The target is a DoxX family membrane protein from Gleimia hominis, and the binder is an antibody Fv made of a VH and a VL chain.

Target sequence: MLSKLTDFAGRLAVAPILIVGAKSALDNAEALAPMIKKQMEQVGLSDLPVEASSLVKFNAYAQMAGAAALSLGIFKRTAAAGLATSLALTTVAGHQFWSEETEEAANAQKLHFFKNLAMIGYMVSIAGSDK

Starting antibody: VH: DVQLQESGPSLVKPSQTLSLTCSVTGDSYRAVNLSWIRKFPGNRLEYMGYVNFFGLGKYNPSLKSRISITRDTSKNQYYLDLNSVTTEDTATYYCANLQGYYWGQGTLVTVSA VL: DIVLTQSPATLSVTPGNSVSLSCRASQSVGTDLHWYQQKSHESPRLLIKAASTLRSGIPSRFSGSGSGTDFTLSINSVETEDFGMYFCQQDDKLPYTFGGGTKLEIK

The site has two parts: a helical stretch from Pro34 to Val43, and a run from Phe97 to Lys110 that includes an acidic loop. Residues are numbered sequentially along each chain, and antibody residues are marked VH or VL. All structures and binding outcomes here are predictions from modelled complexes, with nothing measured. Each variant is compared with the baseline, the best design up to that point.

What happens with VH N52A and VL D92L? The modelled interface improves, and both edits are kept. In CDR-H2, VH Asn52 only grazes the target's Gln42 and Gly44, whereas the smaller alanine rests against Val43. In CDR-L3, VL Leu92 gives up the aspartate's salt bridge to Lys37 and finds no lasting partner. That bridge seems dispensable, though neither edit can take the credit alone.

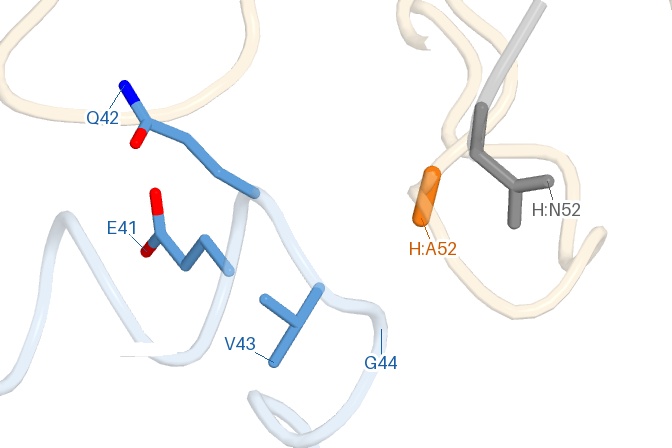
VH N52A near Gln42, Val43 and Gly44, with the old side chain in gray, the new one in orange and target residues in blue. In every panel, a dashed line is a polar contact in that particular model; the text goes by what most predictions agree on, which may be fewer bonds.

How does VH F53L/K58I fare together with VL D32Q? The combination is computed to be favorable and becomes the baseline. VH Leu53 keeps the phenylalanine's contact with Trp98 but lets go of Gln42, Val43 and Val92. VH Ile58 trades a hydrogen bond to Ser46 for packing against Glu41, which also gains a hydrogen bond from VH Tyr50. In CDR-L1, VL Gln32 leans on Pro34 instead of forming a salt bridge with Lys38. Uncharged side chains may suit the edges of this helix.

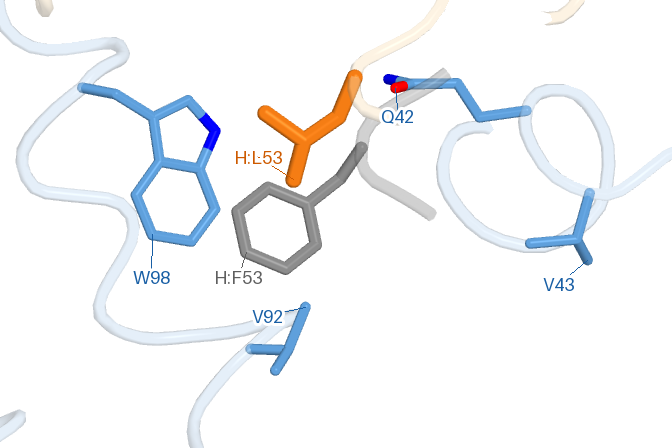
VH F53L with the target's Gln42, Val43, Val92 and Trp98.

What about VH R30D/N33Y, in CDR-H1? This variant ranks far worse, and no reliable complex emerges. In the baseline, VH Arg30 lies against Trp98 and Thr102 and hydrogen bonds to the Glu101 backbone. Aspartate would put a negative charge beside an acidic loop, while tyrosine adds bulk where VH Asn33 just brushes Gln42 and Trp98. Either could be responsible.

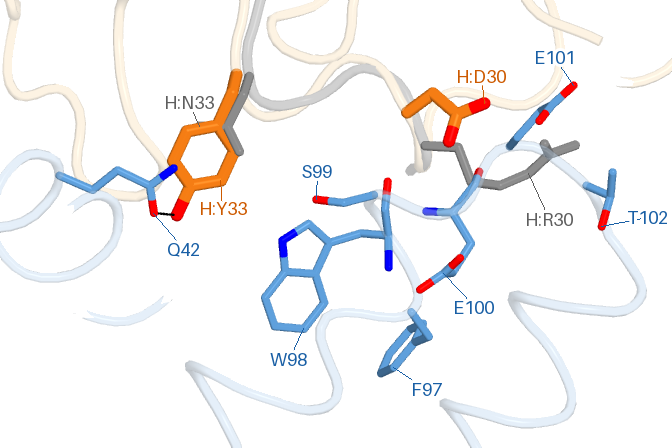
VH R30D/N33Y with Gln42, Trp98, Glu101 and Thr102.

What comes of two phenylalanines, VH Y29F/Q99F? The modelled interface deteriorates. VH Tyr29 sits against Phe97, Trp98 and Ala106, but without its hydroxyl the ring only skims Trp98, and neighboring VH Arg30 loses its hold on Trp98 and Glu101. In CDR-H3, VH Phe99 still touches Ser99 but cannot make the glutamine's hydrogen bond. Polar groups may matter at either position.

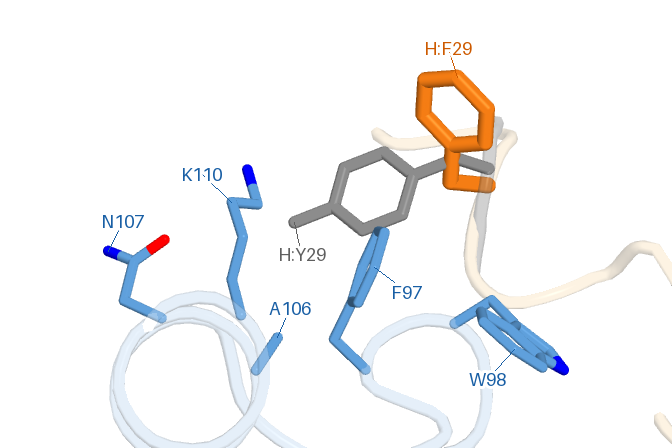
VH Y29F beside Phe97, Trp98 and Ala106.

And if two starting residues return, through VH A52N and VL Q32D? The result is computed to be unfavorable. VH Asn52 hydrogen bonds to the backbone of Gln42, a residue the alanine simply rests against, and VL Asp32 leaves Pro34 for a salt bridge with Lys38. However, Glu41 loses its hydrogen bond from VH Tyr50 and its packing with VH Ile58, which may outweigh those gains.

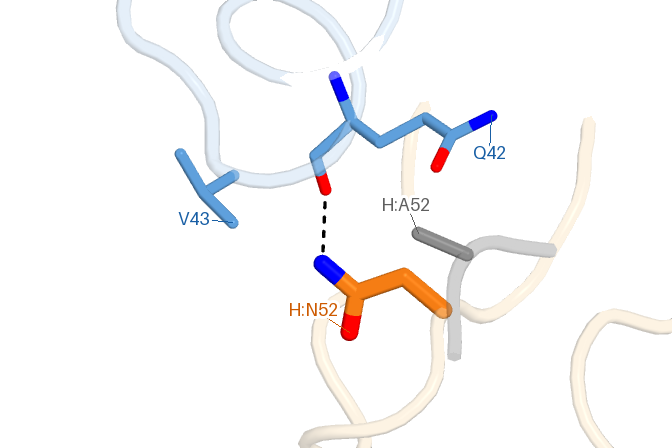
VH A52N next to Gln42 and Val43.

Next, how does VH Y50W/Y101T do alongside VL S56T? It is predicted to be severely damaging, and the antibody's placement becomes uncertain. Tryptophan is bulkier than VH Tyr50, which fits against Glu41 and Gln42, and threonine removes the VH Tyr101 ring that covers Glu101. VL Ser56 has only a faint contact with Glu101 to lose, so the VH edits are the likelier suspects.

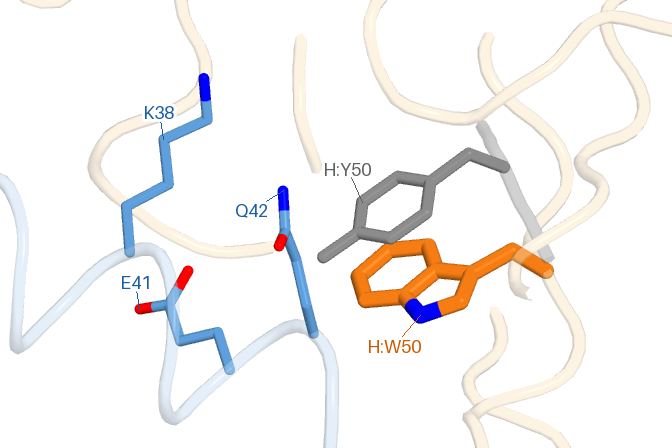
VH Y50W near Lys38, Glu41 and Gln42.

What does VH R30W/Y50V with VL D92 restored, by the edit L92D, give? It ranks worse. VH Trp30 hardly reaches Trp98 and lacks the arginine's bond to Glu101, while VH Val50 falls away from Glu41 and Gln42. VL Asp92 turns packing against Lys37 into a salt bridge and a backbone hydrogen bond, and VH Tyr29 gains hydrogen bonds to the acidic loop's backbone. These additions apparently fail to compensate.

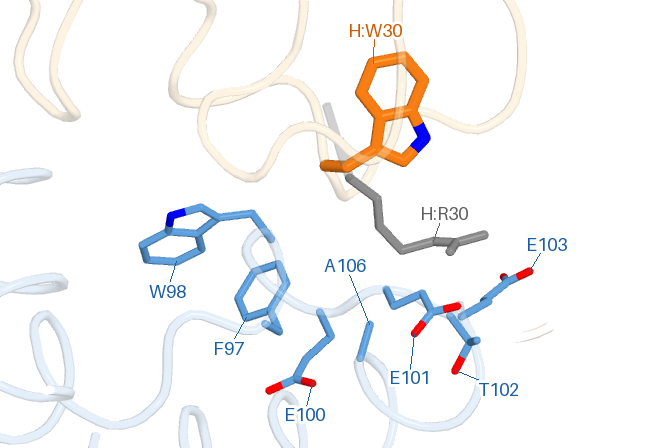
VH R30W with Trp98, Glu101 and Thr102.

How does the antibody respond to VH R30K/A31M? The prediction is strongly unfavorable, with no trustworthy binding arrangement. Lysine keeps the charge of VH Arg30 but lacks the flat guanidinium group, which suits both packing on Trp98 and hydrogen bonding. Charge alone may be insufficient, or methionine may be too large where VH Ala31 grazes Trp98.

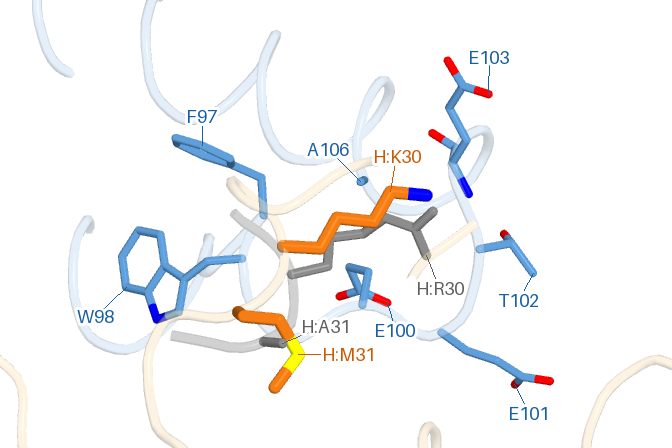
VH R30K/A31M laid onto the baseline's pose, near Trp98, Glu101 and Thr102.

What follows from VH Y29V with VL R55F? This variant also ranks far worse and yields no dependable complex. Valine is probably too short to span Phe97, Trp98 and Ala106 as VH Tyr29 does. In CDR-L2, phenylalanine cannot reproduce the salt bridge from VL Arg55 to Glu101. The two effects cannot be separated here.

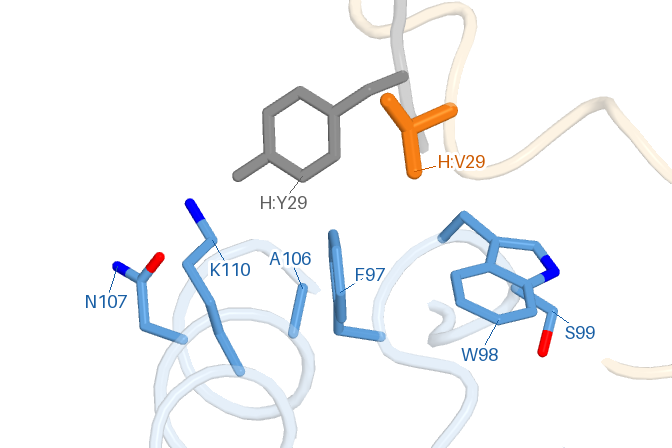
VH Y29V beside Phe97, Trp98 and Ala106.

What does VL K93P do on its own? It is predicted to be advantageous and joins the baseline. Neither lysine nor proline makes a lasting contact with the target, so contacts do not explain the gain. Proline might stiffen CDR-L3, or removing a positive charge might help a loop that faces Lys37 and Lys38.

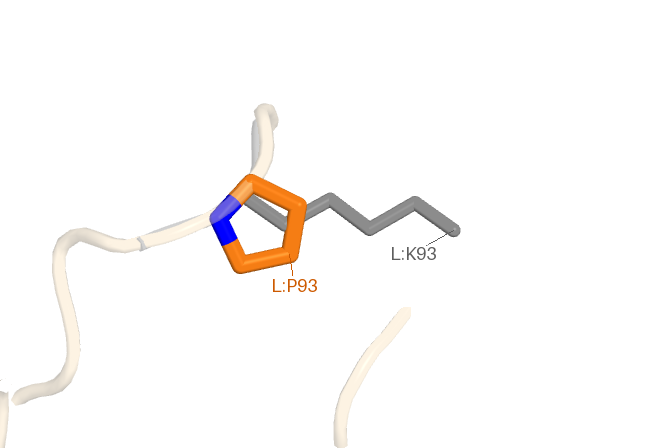
VL K93P, with no target residue close enough to be drawn.

Where does VH A52N/Q99N lead? The modelled interface deteriorates. VH Asn52 only brushes Gln42 and Val43, in place of the alanine's packing on Gln42. The shorter VH Asn99 hydrogen bonds to the Ser99 backbone but loses the glutamine's packing there. Contacts with Val43, Thr102 and Ala106 also slip, and new ones at Gln42 and Glu101 seem not to make up for them.

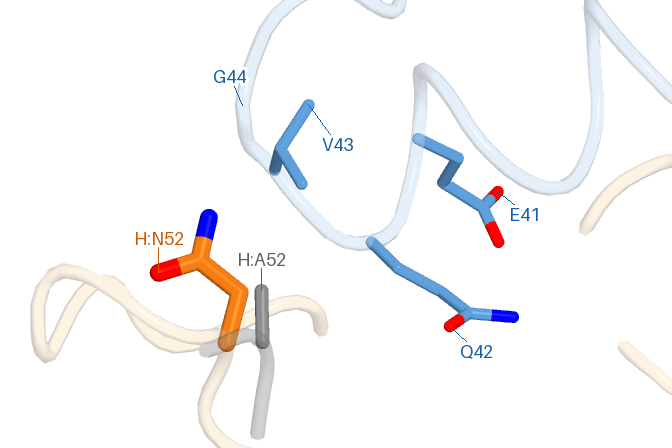
VH A52N among Glu41, Gln42, Val43 and Gly44.

What about VH A52N/I58K with VL Q32D? The set is computed to be highly unfavorable. VH Asn52 bonds to the Gln42 backbone and VL Asp32 swaps Pro34 for the Lys38 salt bridge. But VH Lys58 merely grazes Glu41, where isoleucine packs, and VH Tyr50 loses Glu41 too. The drop is larger than with the other two edits alone, hinting that isoleucine matters, although the baseline has changed since then.

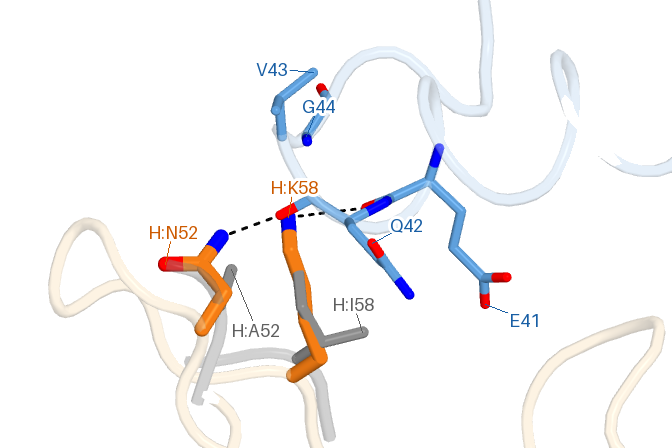
VH I58K and A52N near Glu41, Gln42, Val43 and Gly44.

How does VH Y50L/Q99N turn out? It ranks worse. VH Leu50 keeps none of the tyrosine's contacts with Glu41 and Gln42, and VH Asn99 again holds Ser99 only through its backbone. CDR-L3 gains packing on Pro34, Lys37 and Lys38, but VH Ile58 and VL Tyr96 stop packing against Glu41, plausibly leaving that part of the helix undersupported.

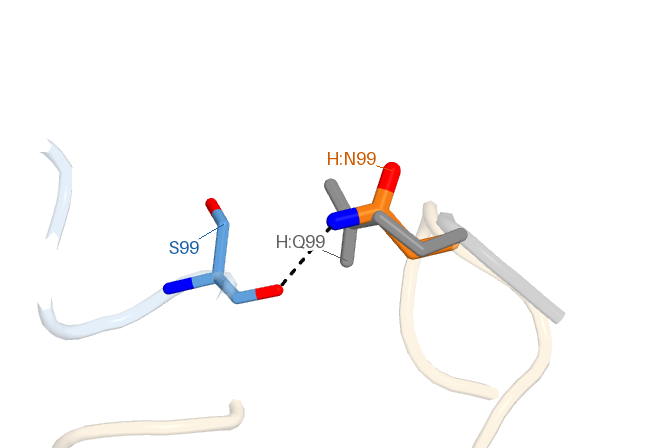
VH Q99N next to Ser99.

And VH Y50L/A52N/Q99N? This variant is predicted to be advantageous and becomes the baseline. VH Leu50 gives up Glu41 and only skims Gln42, but VH Asn52 hydrogen bonds to the Gln42 backbone and VH Asn99 to that of Ser99. Although Glu41 loses further contacts, VH Phe54 packs against Val43, VH Leu98 against Gln42, and VL Gln32 bonds to Lys38. Since the same variant ranks worse without either Y50L or A52N, the two appear to cooperate. Perhaps the smaller leucine lets the helix settle against the asparagine.

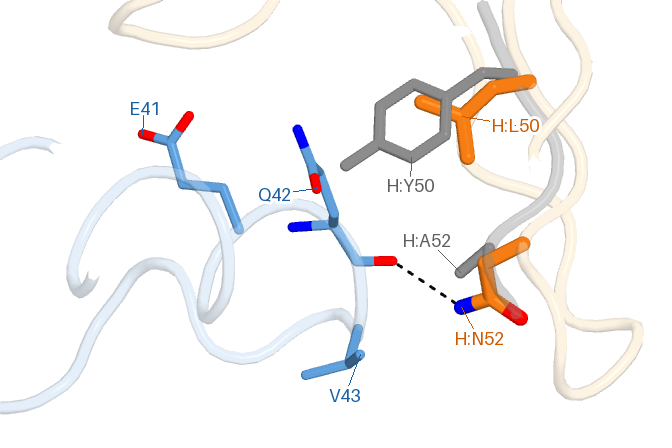
VH Y50L/A52N with Glu41, Gln42 and Val43.

This last variant is the best overall. It ranks far better than the start, with moderate confidence in its predicted interface, and carries VH Y50L/F53L/K58I/Q99N and VL D32Q/D92L/K93P.

Final antibody: VH: DVQLQESGPSLVKPSQTLSLTCSVTGDSYRAVNLSWIRKFPGNRLEYMGLVNLFGLGIYNPSLKSRISITRDTSKNQYYLDLNSVTTEDTATYYCANLNGYYWGQGTLVTVSA VL: DIVLTQSPATLSVTPGNSVSLSCRASQSVGTQLHWYQQKSHESPRLLIKAASTLRSGIPSRFSGSGSGTDFTLSINSVETEDFGMYFCQQDLPLPYTFGGGTKLEIK

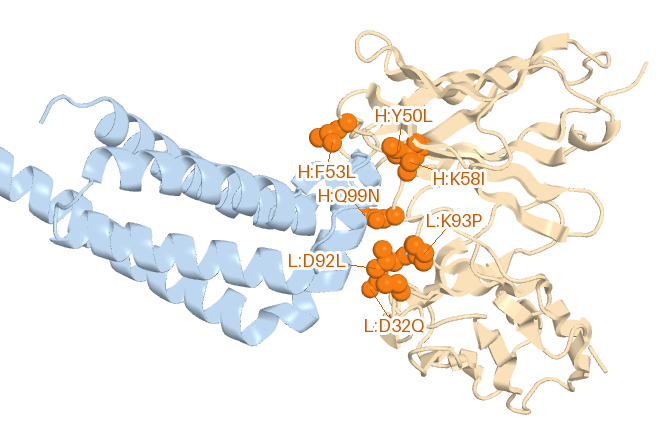
The final complex, with the target in pale blue, the antibody in pale orange and the changed side chains as orange spheres.

So what does this target want? Around Phe97, Trp98 and the acidic loop, the predictions favor keeping VH Tyr29 and Arg30, with VH Val32 and Leu53 against Trp98 and an amide at VH position 99 for Ser99. Glu101 is held by two rings, VH Tyr101 and Tyr102, and by the positive charge of VL Arg55. Every variant that replaces VH Tyr29, Arg30, Tyr101 or VL Arg55 ranks worse, though each includes other edits.

Along the Pro34 to Val43 helix, the predictions favor hydrophobic packing from VH Phe54, VH Ile58 and VL Leu92, a neutral VL Gln32, and the VL Asp91 salt bridge to Lys38, with proline at VL position 93 nearby. VH positions 50 and 52 are best chosen as a pair: tyrosine with alanine, or leucine with asparagine in the presence of VH Asn99. The models argue against adding bulk in CDR-H1 or at VH position 50, and against restoring aspartates at VL positions 32 and 92 just to gain salt bridges.